Scientist: The target is a C-type lectin domain-containing protein from Aspergillus.

Target sequence: MLFAIASLLTTALAAQGALAASTTSTLGTQHCHSADQYGKYKDVKARVQQFGASMACYKKGGIISSGDSPISWYVTGANDKPGYNYGISWIDGCEGEPQNSSTPVDGATCEDLLIGNWKNCNNNGAGGWIDAGCVRYTFYPSV

Starting nanobody: QVQLVESGGGLVQPGRSLRLSCAASGYDFSNWNHAWYRQAPGKQRELVASINGRGNANYADSVKGRFTISRDNGKNTVYLQMNSLKPEDTAVYYCNVKGTSYWGQGTQVTVSS

The two are predicted to dock like this:
């Protein structure tokens, strides 16, 4: 009886872990920054975007919850060119369970969301933001 | 826990100056751009000034030449020097970590003759 209880508890923990493995957070609407507020920089290189997004997405172990320090990554621009800012943060006041910021939603990666904040915005390269559940993904050039 | 605390607001006459401070804690301040926004009653929140990690600044047209944003990375603080204040500058002024939902509580600036 005690061994059966221990086995059921172990099975229940494994089942809860499996049930929690889903990344079915709701993906929000794409938002694009105003170029007046974030500056203009159209000369954003796709390869640099892939590098910067990956560094932001995997800088920490991926689990984020309310109260955690925002994750940032900055890619330095060459000489007199702007750098690139990538941010992943819990939305202040959002009530929700901890999320894996590296795997925000089914069908899109953390990198897809960060790069999409530039690629999907026709705003002279000012970038944008998008939310997945309680987690905000942002990109902007540092002008 | 991210915190932004504004101070330095008050009631002043037109043409006078105020200096706002935003004391930040709970995050890697040096790696983020920061901004001052303002909101007058019944109006949308609007950008006043922003500053990047290297100290480069941008300003709304309505405040260019009168306001100066600065930062002190050693003190985790962003400043807004507001000179030649006008009644139209009356608003609650908010500090923001750019690209995030983190805002200060705001500080009231009232410019009245």
């Amino acid at each position: 009886m005690l061994f059966a209880i221990a086995s059921l508890l172990t099975t229940a923990l494994a089942a809860q872990g499996a049930l929690a493995a889903s990344t079915t957070s709701t993906l929000g609407t794409q938002h694009c920054h105003s170029a007046d507020q974030y500056g203009k920089y159209k000369d954003v290189k796709a390869r640099v975007q892939q590098f910067g997004a990956s560094m932001a997405c995997y800088k920490k172990g991926g689990i984020i919850s309310s109260g955690d320090s925002p994750i940032s990554w900055y890619v330095t621009g060459a000489n007199d060119k702007p750098g690139y800012n990538y941010g992943i943060s819990w939305i202040d006041g959002c009530e929700g369970e901890p999320q894996n910021s590296s795997t925000p939603v089914d069908g899109a990666t953390c990198e897809d969301l960060l790069i999409g904040n530039w690629k999907n915005c026709n705003n002279n390269g000012a970038g944008g933001w998008i939310d997945a559940g309680c987690v905000r993904y942002t990109f902007y050039p540092s002008v | 826990q991210v915190q932004l605390v504004e101070s330095g607001g008050g009631l002043v006459q037109p043409g006078r100056s105020l200096r706002l401070s935003c004391a930040a804690s709970g995050y890697d301040f040096s790696n983020w751009n920061h901004a001052w926004y303002r909101q007058a009653p019944g109006k949308q929140r609007e950008l006043v000034a922003s500053i990047n990690g290297r100290g480069n600044a941008n300003y709304a047209d309505s405040v260019k030449g009168r306001f100066t944003i600065s930062r002190d990375n050693g003190k985790n603080t962003v400043y807004l020097q507001m000179n030649s204040l006008k009644p139209e500058d009356t608003a609650v002024y908010y500090c923001n970590v750019k690209g995030t939902s983190y805002w200060g509580q705001g500080t009231q600036v009232t410019v009245s003759s």

All structures and outcomes here come from computational prediction, and none has been confirmed by experiment.

Numbering sequentially along each chain, what do S101→G and Y102→I do in the nanobody's CDR3?

Colleague: The design scores far below the start. S101 and Y102 originally hydrogen-bond to the target's backbone at D92 and W90, and Y102 lies against its P70. The variant has no reliable pose, and neither edit can be blamed alone.

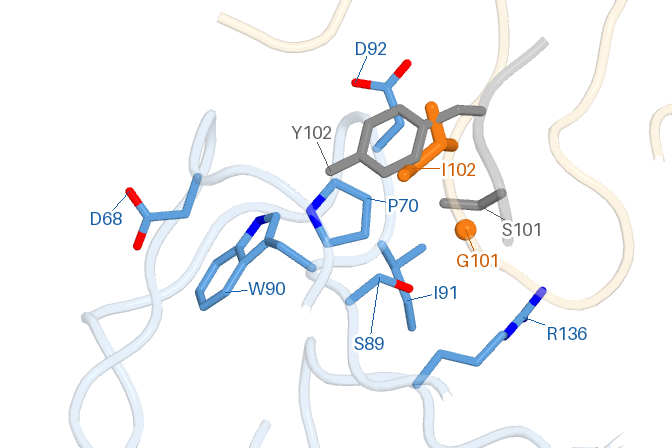
S101→G and Y102→I near target P70, W90 and D92, with old side chains gray, new ones orange and target residues blue. Dashes in these pictures mark polar contacts in a single prediction; the text follows the consensus of the predictions, so the two can differ.

Scientist: What about N52→S in CDR2?

Colleague: It scores above the start and becomes the current lead. Either side chain only grazes target S142 and V143, so local contacts don't explain the gain. Elsewhere, the binder's N31 gains a hydrogen bond to target S72, and its N33 backbone bonds to target Y140.

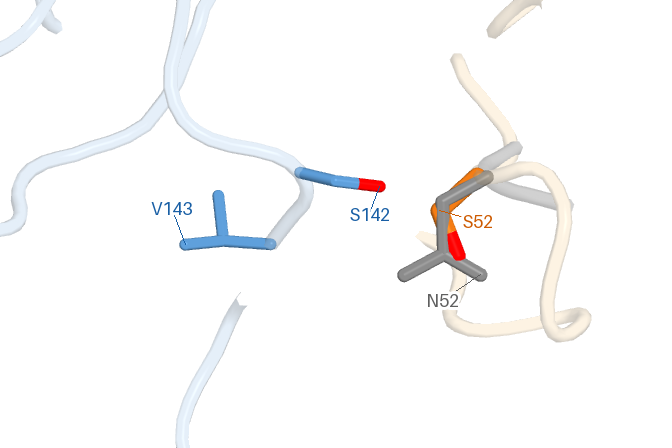
N52→S beside target S142 and V143.

Scientist: And S50→N in CDR2 with K98→G in CDR3?

Colleague: That is a predicted gain, so both edits join the current lead. Where serine hardly reached the target, N50 bonds to its Q37 backbone and rests against its Y38. G98 gives up lysine's bond to that same backbone and its packing on target Y38 and Y140. The binder's R54 and N56 gain bonds to target Y74 and V143, while its N31 loses the one to S72. Asparagine may take over part of lysine's role, but the edits aren't separated.

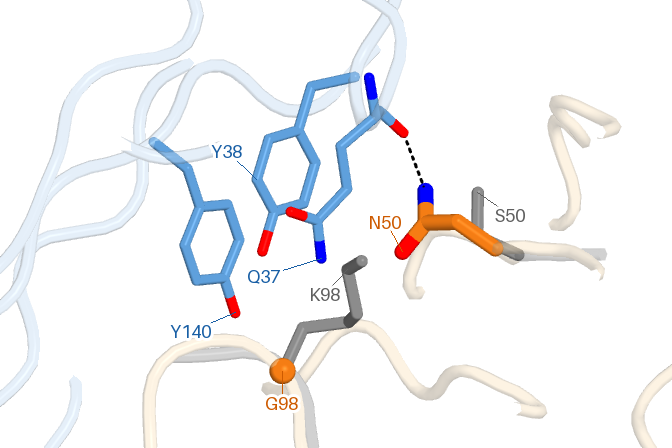
S50→N and K98→G near target Q37, Y38 and Y140.

Scientist: How does N33→I in CDR1 fare?

Colleague: It is predicted to bind much more weakly than the current lead. Isoleucine keeps the packing on target Y38 and Y140 and the backbone bond to Y140, but cannot make asparagine's hydrogen bond to target S142. The binder's G99 also trades a bond to target T138 for one to Y38. Those changes may be costly in this setting.

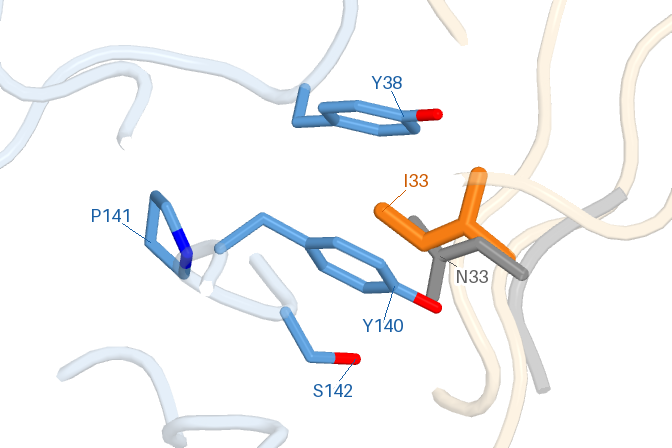
N33→I among target Y38, Y140 and S142.

Scientist: And Y102→L by itself?

Colleague: A large predicted loss. Leucine still meets target P70, but lacks tyrosine's contact with D92 and the hydroxyl to bond to the W90 backbone. The binder's V2 also leaves P70, so this edge of the interface seems less well secured.

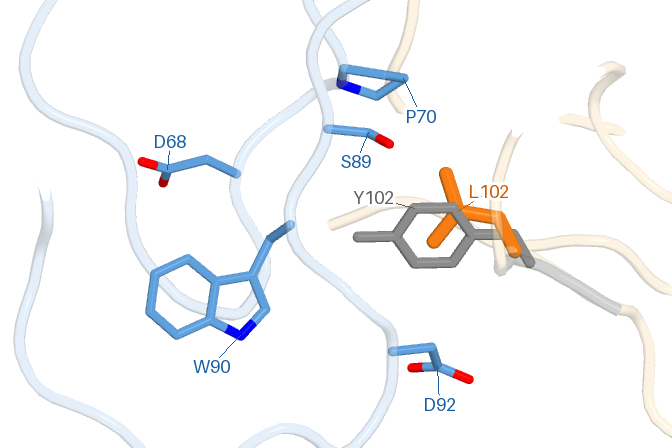
Y102→L near target P70, W90 and D92.

Scientist: What if N33→I and Y102→L come together?

Colleague: The pair scores far below the current lead. It removes the side chains that bond to target S142 and W90, and the model finds no dependable placement for the nanobody.

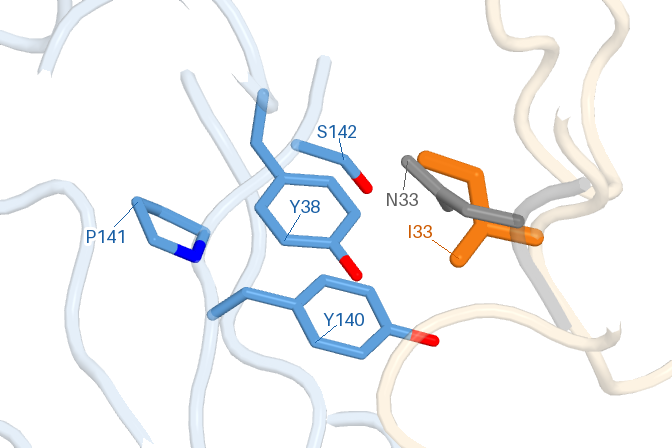
N33→I near target Y38, Y140 and S142.

Scientist: What about G26→L in CDR1, along with N33→I and Y102→L?

Colleague: This design is predicted to bind more tightly, and all three edits carry into the current lead. G26 offered a backbone bond to target S69, whereas L26 packs against target P70, as does L102, while the binder's Y27 loses that contact. I33 sits against target Y38, Y140 and S142. The binder's framework V2 now nestles against target G67 and D68, bonding backbone to backbone with G67.

Only G26→L distinguishes this from the previous design, so it makes the difference in this background. Proline's nonpolar ring suits leucines, and the new arrangement may compensate for the missing hydrogen bonds.

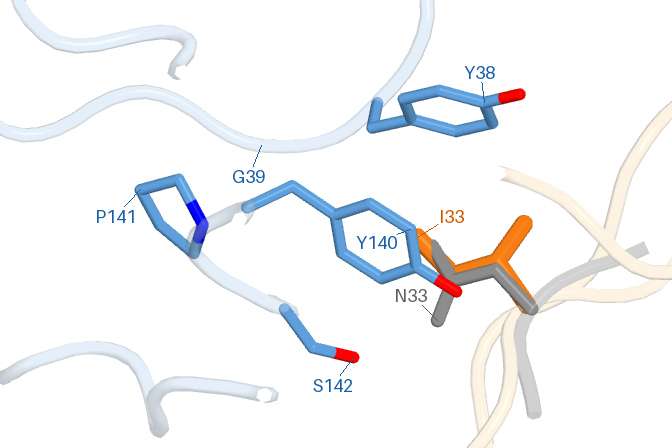
N33→I beside target Y38, G39, Y140 and S142.

Scientist: From there, what do S101→D and L102→Y do?

Colleague: Predicted affinity is lower than the current lead's. Tyrosine recovers its bond to target W90, but D101 lies against target I91 and D92 without serine's bond to the D92 backbone. The binder's V2 also loses its packing on target G67 and D68. Putting an acid beside D92 may be unfavorable, though either edit could be responsible.

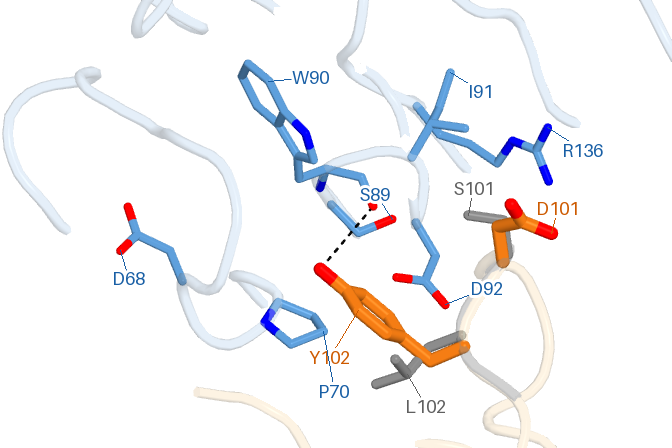
S101→D and L102→Y near target P70, W90, I91 and D92.

Scientist: How about N31→L in CDR1, with R54→H and N56→Y in CDR2?

Colleague: By the model, that design is much less likely to bind. L31 exchanges asparagine's contacts with target S72 and Y74 for a backbone bond to N85. H54 moves from target P82 to Y74 and V143, bonding to Y74. Y56 still touches target V143 but no longer bonds to its backbone. The two small amides may fit these polar partners better than their replacements.

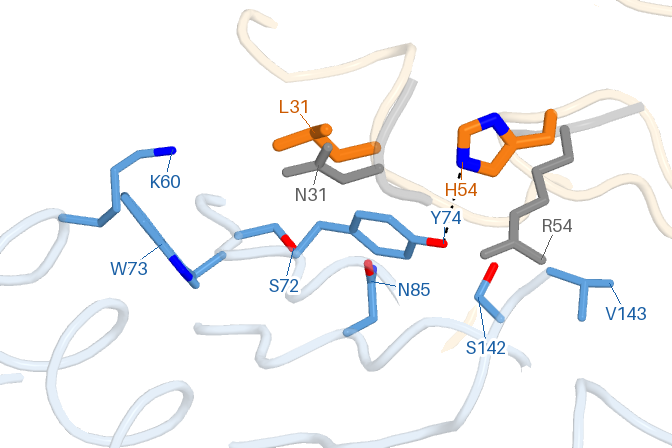
N31→L and R54→H near target S72, Y74, N85 and V143.

Scientist: And L26→G, I33→V and L102→Y?

Colleague: They score far below the current lead. Tyrosine's bond to target W90 returns, but G26 loses the packing on P70, and the shorter V33 loses contact with S142 and the backbone bond to Y140. The binder's V2 lets go of target G67 and D68. Since the other two edits restore an earlier lead's residues, valine looks a poor substitute for asparagine at 33 there.

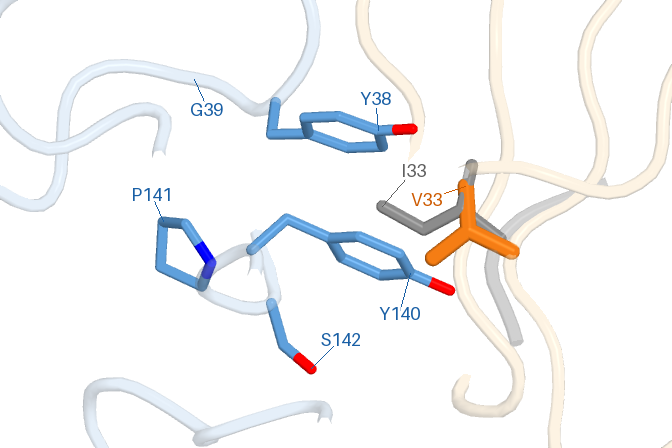
I33→V near target Y38, Y140 and S142.

Scientist: What does I33→A do alone?

Colleague: It brings a large predicted loss, with no trustworthy pose. Alanine's methyl group is probably too small to fill the space isoleucine occupies against target Y38, Y140 and S142.

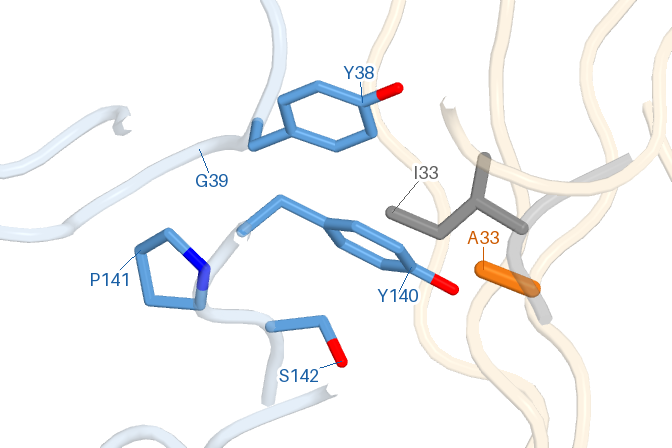
I33→A facing target Y38, Y140 and S142.

Scientist: Then L26→G, I33→E and G98→F?

Colleague: That design is far less likely to bind, by the model, and its placement is uncertain. It removes a leucine from target P70 and brings both a charge and a bulky ring toward target Y38 and Y140. Any of these could hurt.

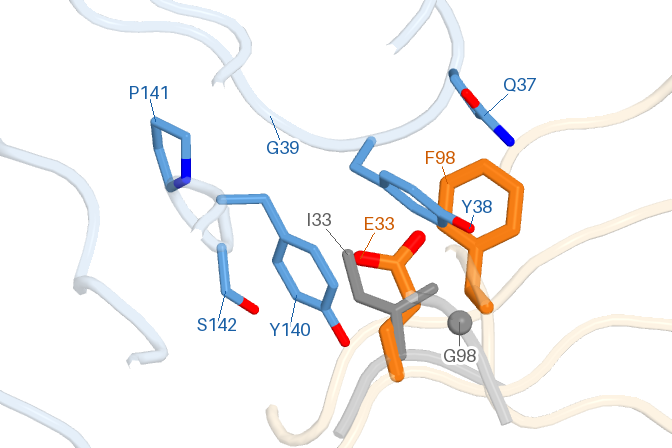
I33→E and G98→F near target Q37, Y38 and Y140, with the variant laid onto the earlier design's pose.

Scientist: What happens with N31→K and N50→Y?

Colleague: Predicted affinity is much lower. K31 stays against target Y74 but loses the bond to S72. Y50 packs on target Q37 and Y38 in place of bonding to the Q37 backbone. New bonds from the binder's Y37 to target Q37 and its G53 to target S142 apparently don't make up for the pair.

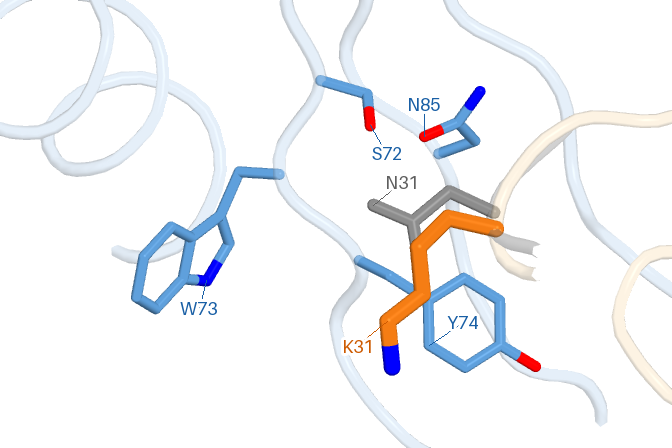
N31→K near target S72, Y74 and N85.

Scientist: And D28→N in CDR1, with N96→H and G98→T in CDR3?

Colleague: The design scores far below the current lead. Neutral N28 loses aspartate's salt bridge to target K60 and its bond to the S72 backbone. Position 96 goes from brushing target Y38 to no lasting contact. T98 adds packing on target Y38 and Y140, but neighboring G99 loses its backbone bond to Y38. Lost charge and a disturbed loop are both plausible causes.

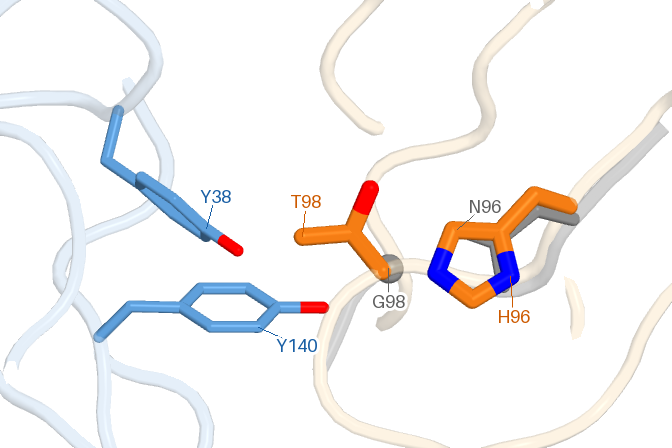
N96→H and G98→T near target Y38 and Y140.

Scientist: How does G53→Y in CDR2 do?

Colleague: It is predicted to bind far more weakly, and no convincing pose emerges. Glycine only skims target S142, so lost contacts explain little. The loop may need its flexibility or lack room for a ring.

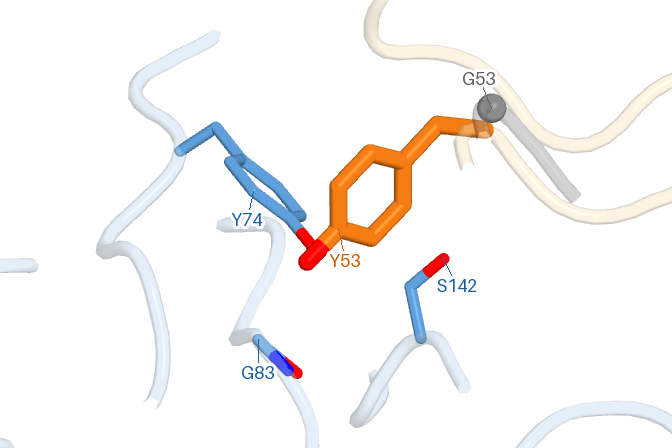
G53→Y near target Y74, G83 and S142, with the variant laid onto the earlier design's pose.

Scientist: And D28→E?

Colleague: It scores about level with the current lead, which keeps D28. Glutamate preserves the salt bridge to target K60 but drops the bond to the S72 backbone, suggesting that the charge matters more than that bond.

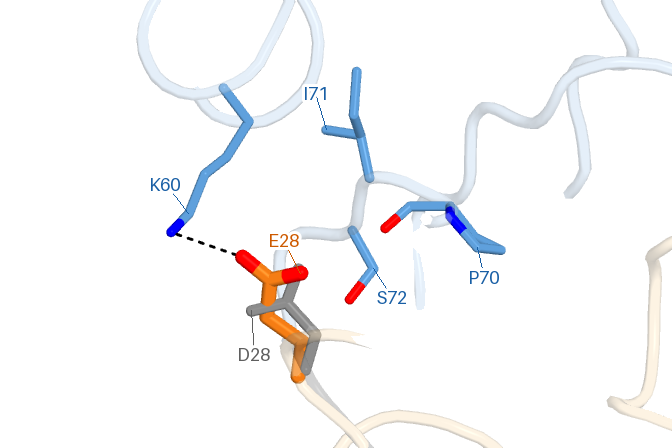
D28→E near target K60 and S72.

Scientist: What about G99→F in CDR3?

Colleague: A large predicted loss, without a reliable pose. The G99 backbone bonds to target Y38 and T138, and such a close approach probably leaves no room for phenylalanine.

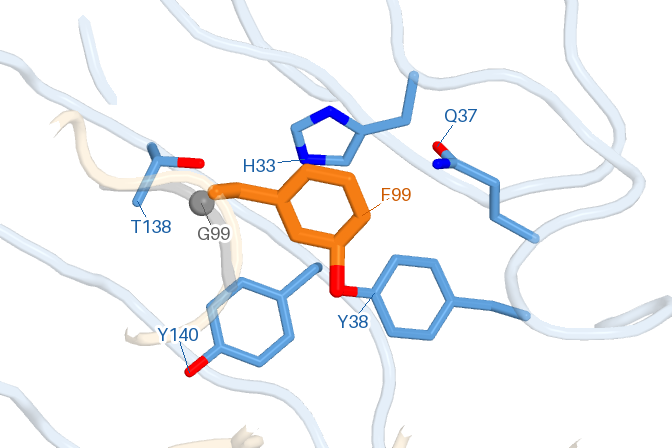
G99→F near target Y38, T138 and Y140.

Scientist: And D28→A with T100→R in CDR3?

Colleague: The model makes this design much less likely to bind and cannot place it with confidence. Alanine cannot pair with target K60, and a long, charged arginine replaces a compact threonine lying on target P70 and S89. Their separate costs are unknown.

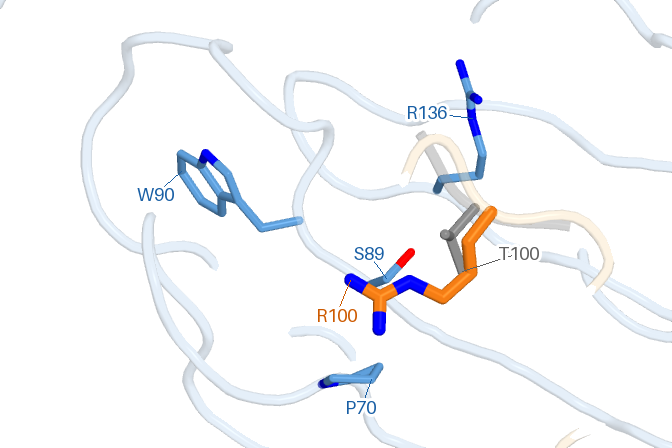
T100→R near target P70, S89 and R136.

Scientist: Which design is best overall?

Colleague: The one carrying G26→L, N33→I, S50→N, N52→S, K98→G and Y102→L. It scores far above the start, with a confidently predicted interface.

Its sequence: QVQLVESGGGLVQPGRSLRLSCAASLYDFSNWIHAWYRQAPGKQRELVANISGRGNANYADSVKGRFTISRDNGKNTVYLQMNSLKPEDTAVYYCNVGGTSLWGQGTQVTVSS

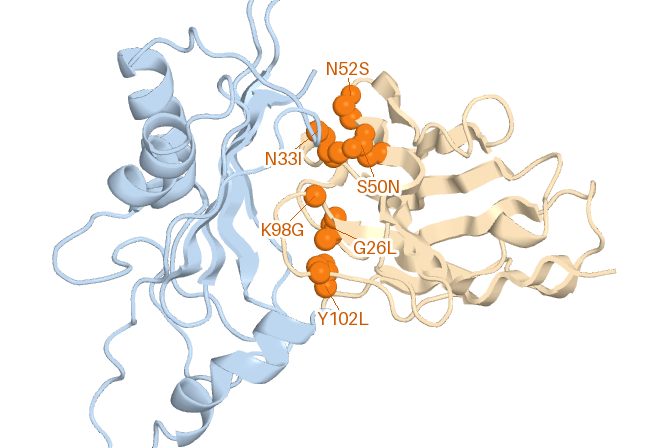
The whole final complex, with the target pale blue, the binder pale orange and side chains that differ from the start as orange spheres.

Scientist: So what does this target want from a binder?

Colleague: The predictions favor nonpolar packing around target P70, from binder L26, W32, T100 and L102, with V2 against the adjacent loop. At target Y38 and Y140, they favor isoleucine at binder 33 and glycines at 98 and 99, whose backbones bond to the target. These choices are linked: I33 and L102 are favored only when L26 accompanies them, and otherwise asparagine and tyrosine score higher.

Around that core, the model prefers an acid at binder 28 for target K60 and serine at 52. Less certainly, since they change only in combinations, it favors asparagines at 31, 50 and 56 and serine at 101, bonding to target S72, Q37, V143 and D92 respectively. It disfavors shrinking residue 33 or putting aromatic rings at 53 or 99, and possibly an acid beside target D92 or arginine at binder 100.